# Side-chain choices in a minibinder for the DNA-binding protein HU

Target, HU from Lacticaseibacillus (possibly one domain of the protein): MVNKKSSSGAVVNQKEFVHRIQLSAKEAGVRLPATTVNLLVNLYHLEIASALENREKVKLMKFGNFEVRKRAARKGRNLRTGQEVKVPAKEVPVFTAGLSLKDAVNFSKQSTKSL

Starting binder, 94 residues: DTVDPELARELAAALDEFSGESRSAFVARLSSLLADDDESVDPELDSAASFVVRLMPELFEGTRSRFSYSPSLRRMANRAILEFVREQLAGLDQ

The two are predicted to dock like this:
Amino acid sequence: MVNKKSSSGAVVNQKEFVHRIQLSAKEAGVRLPATTVNLLVNLYHLEIASALENREKVKLMKFGNFEVRKRAARKGRNLRTGQEVKVPAKEVPVFTAGLSLKDAVNFSKQSTKSL
Amino acid sequence: DTVDPELARELAAALDEFSGESRSAFVARLSSLLADDDESVDPELDSAASFVVRLMPELFEGTRSRFSYSPSLRRMANRAILEFVREQLAGLDQ
Repeated sequence: MVNKKSSSGAVVNQKEFVHRIQLSAKEAGVRLPATTVNLLVNLYHLEIASALENREKVKLMKFGNFEVRKRAARKGRNLRTGQEVKVPAKEVPVFTAGLSLKDAVNFSKQSTKSL
Repeated sequence: DTVDPELARELAAALDEFSGESRSAFVARLSSLLADDDESVDPELDSAASFVVRLMPELFEGTRSRFSYSPSLRRMANRAILEFVREQLAGLDQ
């Protein structure tokens, strides 16, 4: 008998994520319909995207920052022809995790080390 | 636990007053639009979302005009609005 069933799924989809938020809110004394939580999740993503479109930085205290970063134009090569091609400059959305989020994923390692 | 029943009833009443489409037909149409991930449905998404926003302006007064969004953001906003509305109306038939 193989007893390594520690995984109940590798992915938390949005429906399950919404359900977890709903339960956490209920534990905090706030009762919200699942449809309301799902709307707020969608609006959360929308407002981040809107802020980045305006080149604003979204700083979520103790979680992380969203911002747009520039990647310069550069030259590449068409491997079929050997001719130089231009890779245009572009801007990319970037998330940088905050300290609390970084600590959360390393909790057992950090909590067992005396500093 | 799924819907806000007062809000859902207000939305259904507004739909009945201002739409020639039955609630079930509207829900089915929204379900079809939301299931289609192709950008060819974007004009229909815009039309449906605009109708819903006019039905319940107080519910959506906190949102900015979708028409100032880029096409990608407008699609996100329209889908969020219509998904919420579809779920409210569908939830009343519990």

The site is a largely helical stretch of the target, from Pro33 to Asn54. Target Leu39, Leu43 and Leu46 form a hydrophobic stripe, with polar Thr35 at one end and Ser50 and Glu53 at the other. The binder lays its fifth helix along this stretch, while its N-terminal backbone hydrogen-bonds to target Gln22, Ala34 and Thr35.

All structures and binding effects described here are computed, and would need confirming by experiment. Each design makes one substitution in the baseline, the best binder so far, and is compared with it.

## Design 1: L73A

Binder Leu73, in helix 5, rests against target Leu46, Ala49, Ser50 and Glu53. Alanine cuts it back to a methyl group.

Result for L73A. Predicted outcome: a large loss of affinity. The binder can no longer be placed reliably on the target, so there are no new contacts to read. Alanine is probably too small to cover the surface that leucine buries. The baseline stands.

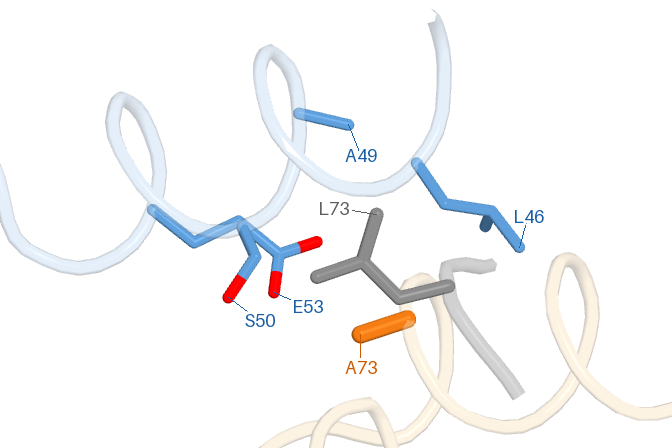
Binder substitution L73A, with the old side chain in gray, the new one in orange and target Leu46, Ala49, Ser50 and Glu53 in blue. These views use one predicted model apiece and draw its polar contacts as dashes; a bond that most other predictions lack is treated as absent in the text.

## Design 2: D4S

Binder Asp4, in the N-terminal loop, only grazes target Pro33. Serine removes its negative charge.

Predicted binding verdict, D4S in the binder: about steady. Serine is just as peripheral, which may be why the exchange matters little. Elsewhere, binder Arg66 gains a salt bridge with target Glu47, and binder Phe67 meets target Leu46 and Ser50, while the N-terminus loses backbone hydrogen bonds to target Gln22 and Ala34. These shifts may offset one another. The baseline keeps Asp4.

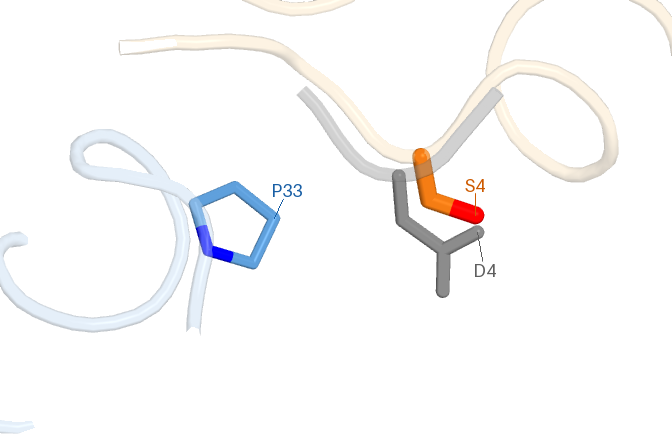
Binder substitution D4S beside target Pro33.

## Design 3: L73R

Arginine, long and positively charged, replaces the binder leucine that lies against target Leu46, Ala49, Ser50 and Glu53.

With L73R, predicted binding weakens sharply. No dependable model of the complex emerges. A salt bridge to target Glu53 is conceivable on paper, but the cost of fitting a long, charged group into a close nonpolar contact likely dominates. Leu73 stays.

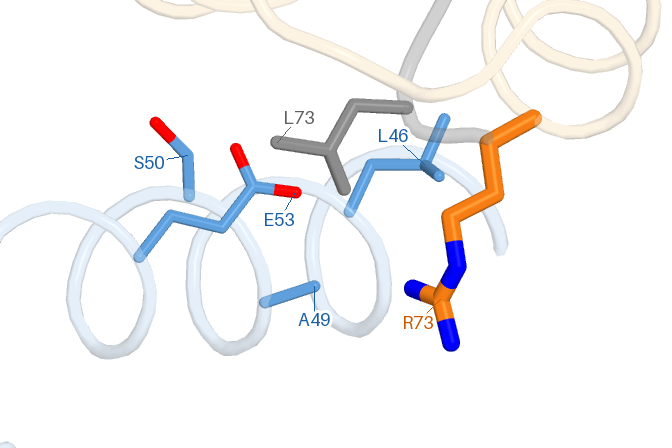
Binder substitution L73R with target Leu46, Ala49, Ser50 and Glu53.

## Design 4: F84E

Further along helix 5, binder Phe84 covers target Thr35 and Leu39. Glutamate exchanges its aromatic ring for a carboxylate.

For F84E, the predicted outcome is a loss of affinity. The bound arrangement becomes uncertain. A charged group gives up favorable interactions with water when it is buried, and target Leu39 presumably offers nothing in return. The substitution is dropped.

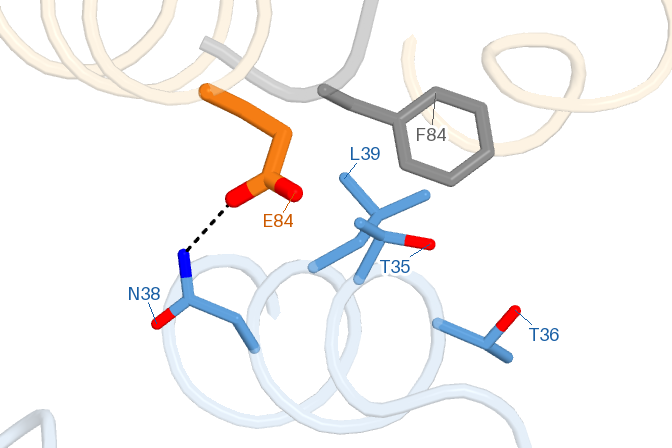
Binder substitution F84E near target Thr35, Thr36, Asn38 and Leu39.

## Design 5: E87D

Binder Glu87, in helix 5, leans on target Thr35. Aspartate keeps the charge on a side chain one methylene shorter.

Computed binding verdict, E87D in the binder: improved. Asp87 also leans on target Thr35, so the contacts do not explain the gain. One possibility is that a shorter side chain has less freedom to lose on binding. E87D enters the baseline.

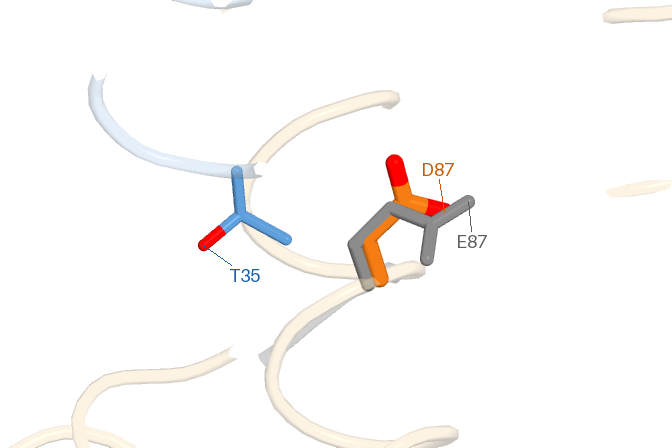
Binder substitution E87D next to target Thr35.

## Design 6: D87L

Binder Asp87, in contact with target Thr35, becomes leucine, which is similarly branched but nonpolar.

With D87L, binding is predicted to weaken greatly. The model cannot settle on a placement for the binder. Since both acidic residues support a defined interface, this position seems to need polarity, and perhaps the negative charge itself. Asp87 is retained.

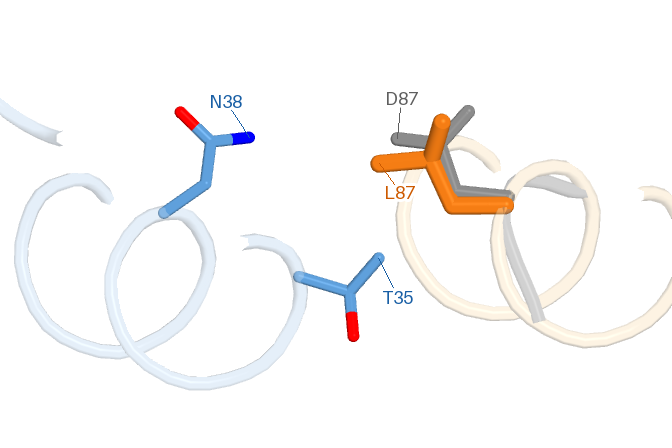
Binder substitution D87L with target Thr35 and Asn38.

## Design 7: L73Y

Binder Leu73 meets the target around Ala49, Ser50 and Glu53. Tyrosine brings a larger, flat ring tipped with a hydroxyl.

Result for L73Y. Predicted outcome: a steep loss of affinity. The modelled complex is too uncertain to assign contacts. Extra surface area is useful only if it fits, and a rigid ring may be unable to sit where the branched leucine does. The baseline is unchanged.

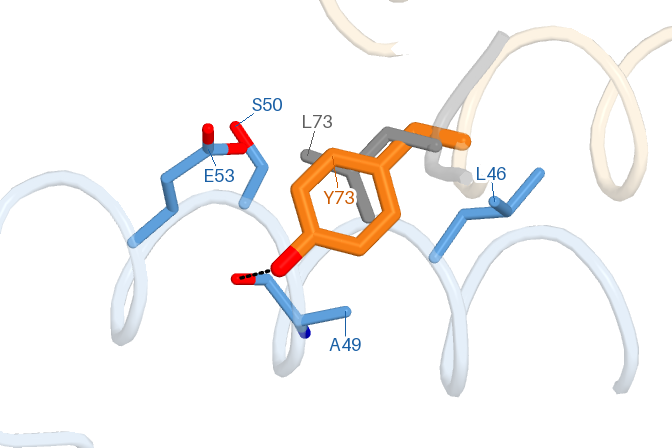
Binder substitution L73Y facing target Leu46, Ala49, Ser50 and Glu53.

## Design 8: F84V

The ring of binder Phe84 spans target Thr35 and Leu39. Valine is also hydrophobic, but smaller and branched close to the backbone.

Predicted binding verdict, F84V in the binder: worsened. Val84 reaches target Leu39 but not Thr35. Binder Tyr69, Met76 and Asp87 also lose touch with target Leu46, His45 and Thr35, respectively. Binder Arg66 gains a salt bridge with target Glu47, and binder Phe67 meets target Leu46 and Glu47, apparently without making up the difference. Position 84 seems to need reach as well as hydrophobicity, and Phe84 stays.

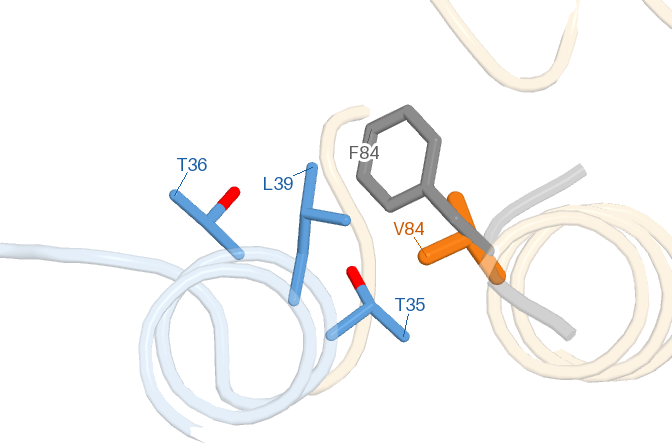
Binder substitution F84V near target Thr35, Thr36 and Leu39.

## Design 9: F84W

Tryptophan puts a larger aromatic group in place of binder Phe84, over target Thr35 and Leu39.

With F84W, predicted binding holds roughly steady. Trp84 preserves those contacts, which suggests that a broad aromatic face is what matters. Binder Phe60, Arg66 and Phe67 pick up target Leu39, Glu47 and Leu46, respectively. Meanwhile, binder Thr2 loses its backbone pairing with target Ala34 and Thr35, and binder Tyr69 leaves target Leu46. The baseline keeps phenylalanine.

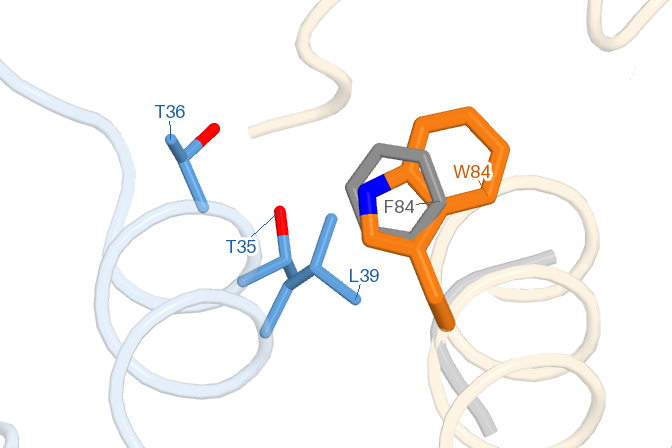
Binder substitution F84W with target Thr35, Thr36 and Leu39.

## Design 10: T2L

Binder Thr2, in the N-terminal loop, makes backbone hydrogen bonds with target Ala34 and Thr35. Leucine gives it a larger, nonpolar side chain.

For T2L, the expected outcome is a loss of affinity. The hydrogen bonds disappear, and Leu2 merely brushes target Pro33, Ala34 and Thr35. A side chain can matter even where the backbone does the bonding, and leucine probably favors a different path for the loop. Thr2 remains.

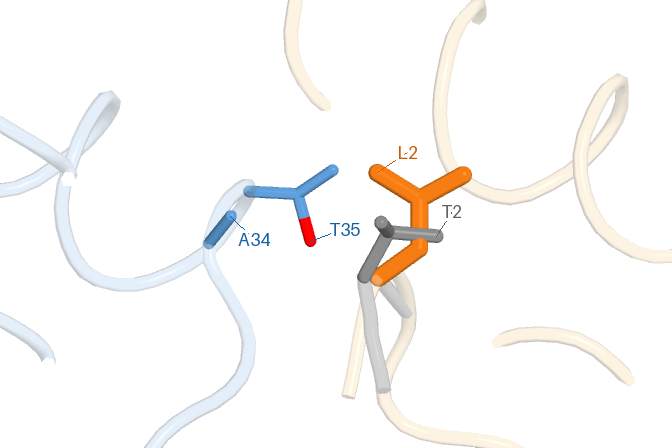
Binder substitution T2L beside target Ala34 and Thr35.

## Design 11: Q88N

Binder Gln88, late in helix 5, hydrogen-bonds to target Thr35. Asparagine carries the same amide on a shorter stem.

Modelled binding verdict, Q88N in the binder: improved. Asn88 keeps the hydrogen bond and also nestles against target Thr35, while binder Asp87 loses its contact there. A shorter side chain may be easier to accommodate at this end of the helix. Q88N joins E87D in the baseline.

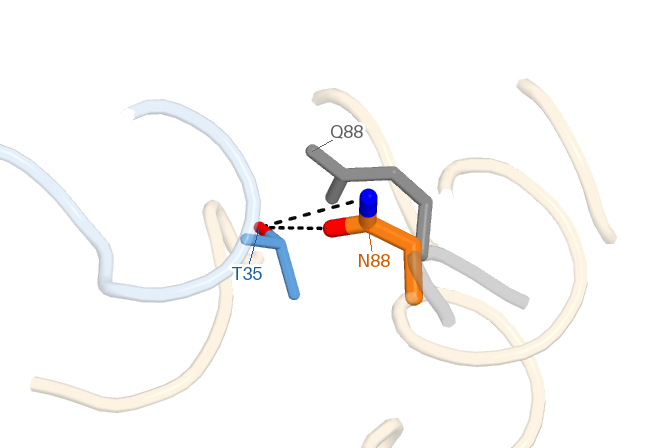
Binder substitution Q88N next to target Thr35.

## Design 12: T2D

Binder Thr2 pairs its backbone with that of target Ala34 and Thr35. Aspartate is similar in size and adds a negative charge.

With T2D, binding is expected to stay about level. Asp2 maintains the pairing and adds a backbone hydrogen bond to target Thr35. Taken with T2L, this suggests that a small polar residue lets the loop lie against the target. T2D is not carried forward.

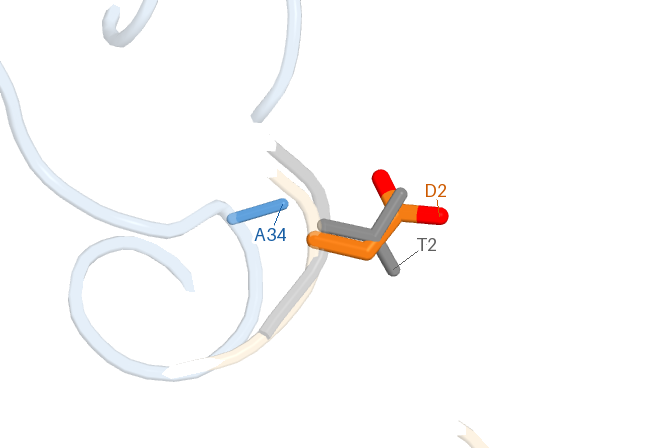
Binder substitution T2D beside target Ala34.

## Design 13: N88S

Binder Asn88 both touches and hydrogen-bonds to target Thr35. Serine is shorter still, with a hydroxyl in place of the amide.

Result for N88S. Predicted outcome: essentially no change in affinity. Ser88 hardly reaches target Thr35, so the asparagine hydrogen bond appears dispensable. The predicted gain from Q88N may therefore owe more to removing the longer glutamine than to any particular contact. Asn88 stays in the baseline.

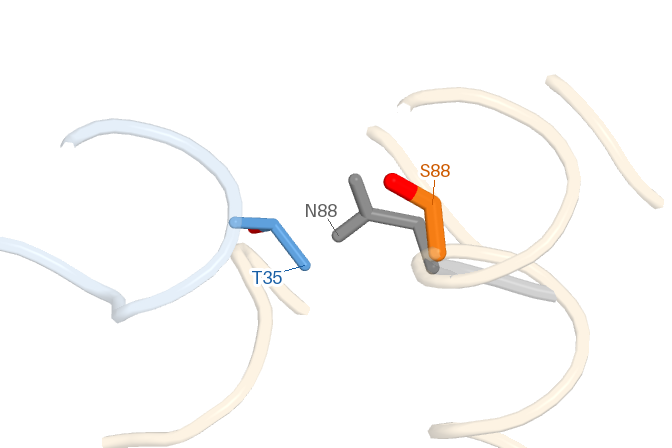
Binder substitution N88S with target Thr35.

## Design 14: L73E

In the current baseline, binder Leu73 sits against target Ala49, Ser50 and Glu53. Glutamate introduces a flexible, acidic side chain.

Predicted binding verdict, L73E in the binder: much worsened. No trustworthy binding geometry is found. Partial burial of the carboxylate is a likely penalty, and repulsion from target Glu53 could add to it. Because arginine also fares badly, the sign of the charge is unlikely to be the whole explanation. Leucine is kept.

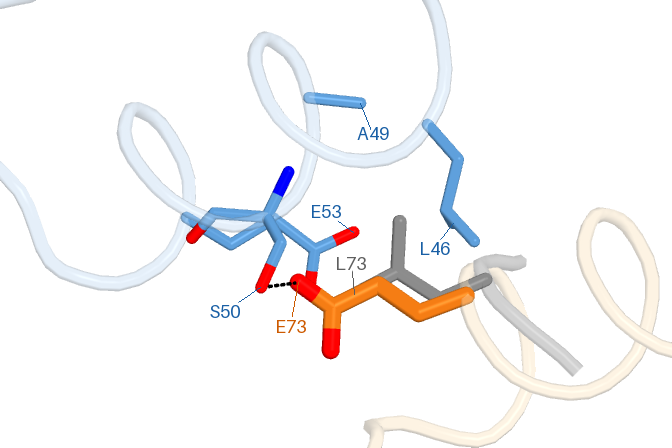
Binder substitution L73E near target Leu46, Ala49, Ser50 and Glu53.

## Design 15: L73Y

Tyrosine replaces binder Leu73, this time in a baseline that includes Asn88. The leucine contacts target Ala49, Ser50 and Glu53.

With L73Y, computed binding weakens severely. Here the complex can be inspected: Tyr73 touches target Ala49 and Glu53 and hydrogen-bonds to the Ala49 backbone. However, it misses target Ser50, binder Ser70 loses its hydrogen bond to target Glu53, and binder Met76 parts from target Ala49. The ring seems to make its own contacts at its neighbors' expense. The baseline stands.

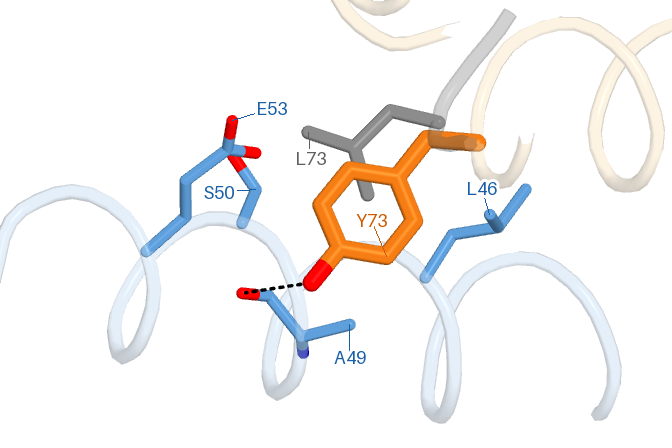
Binder substitution L73Y alongside target Leu46, Ala49, Ser50 and Glu53.

## Design 16: T63I

Binder Thr63, in helix 4, makes only glancing contact with target Leu43. Isoleucine has the same branching near the backbone, but is longer and lacks the hydroxyl.

For T63I, the predicted outcome is a gain of affinity. Ile63 now presses against target Leu43. The likely benefit is that a nonpolar side chain closes a gap and shields more of the hydrophobic stripe from water. T63I is carried into the baseline.

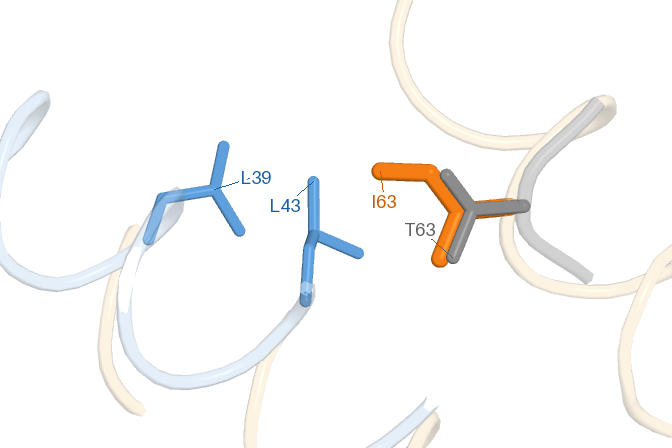
Binder substitution T63I with target Leu39 and Leu43.

## Design 17: L73H

Binder Leu73 now rests on target Ala49 and Ser50. Histidine offers a compact polar ring that can form hydrogen bonds.

Computed binding verdict, L73H in the binder: greatly worsened. His73 contacts target Ala49 and Glu53 and hydrogen-bonds to the latter, but binder Tyr69 loses its hydrogen bonds to target Ser50 and Asn54. As with tyrosine, a new polar contact apparently cannot repay the loss of leucine's fit and the disturbance to the adjacent loop. Leu73 is retained.

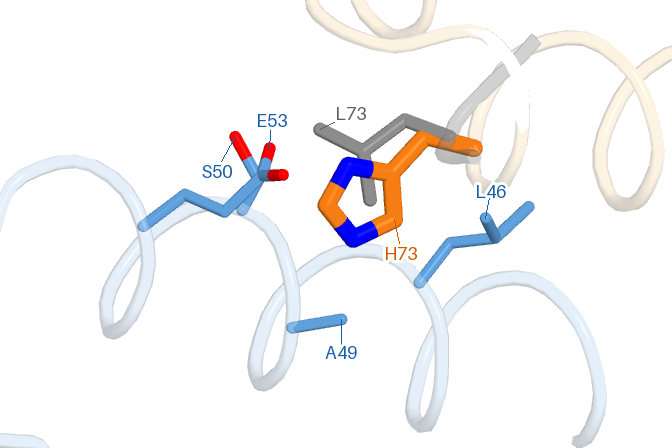
Binder substitution L73H facing target Leu46, Ala49, Ser50 and Glu53.

## The resulting binder

The best design overall is Design 16, which carries T63I/E87D/Q88N. It is predicted to bind far better than the starting binder, and its interface is modelled with confidence.

Final sequence: DTVDPELARELAAALDEFSGESRSAFVARLSSLLADDDESVDPELDSAASFVVRLMPELFEGIRSRFSYSPSLRRMANRAILEFVRDNLAGLDQ

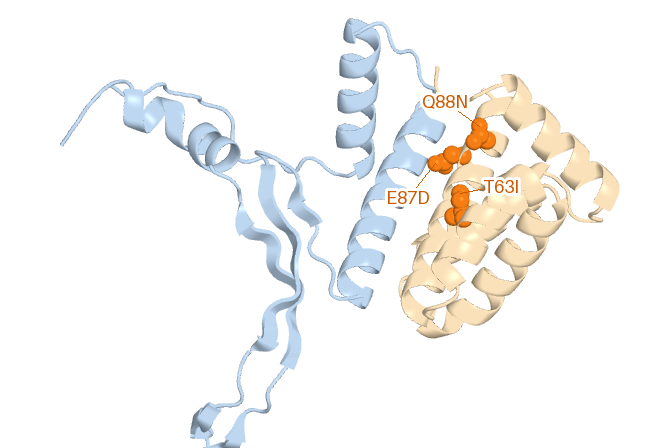
The whole final complex, with the target in pale blue, the binder in pale orange and the side chains changed by T63I/E87D/Q88N as orange spheres.

## What this target wants from a binder

The predictions favor well-fitted nonpolar side chains along the target helix. Binder position 73 is the most demanding of those tested, preferring leucine against target Ala49 and Ser50. Position 84 favors a large aromatic residue, phenylalanine or tryptophan, over target Thr35 and Leu39, and position 63 favors isoleucine over threonine against target Leu43. Binder Phe67, Met76 and Ala77 cover target Leu46 in the final model, although no substitution tests them.

Around target Thr35, the predictions favor short polar residues on the binder: aspartate at 87, asparagine or serine at 88, and threonine or aspartate at 2, where the backbone makes the hydrogen bonds. Other polar links are modelled but untested. Binder Asp1 and Arg66 form salt bridges with target Arg31 and Glu47, respectively. Hydrogen bonds join binder Tyr69 to target Ser50 and Asn54, binder Ser70 to target Glu53, and binder Glu83 to target Asn38 and Asn42.

The predictions argue against a very small, charged or aromatic residue at binder position 73, a small or acidic one at 84, and leucine at 2 or 87. They also give no reason to trade a well-fitted hydrophobic contact for an extra hydrogen bond.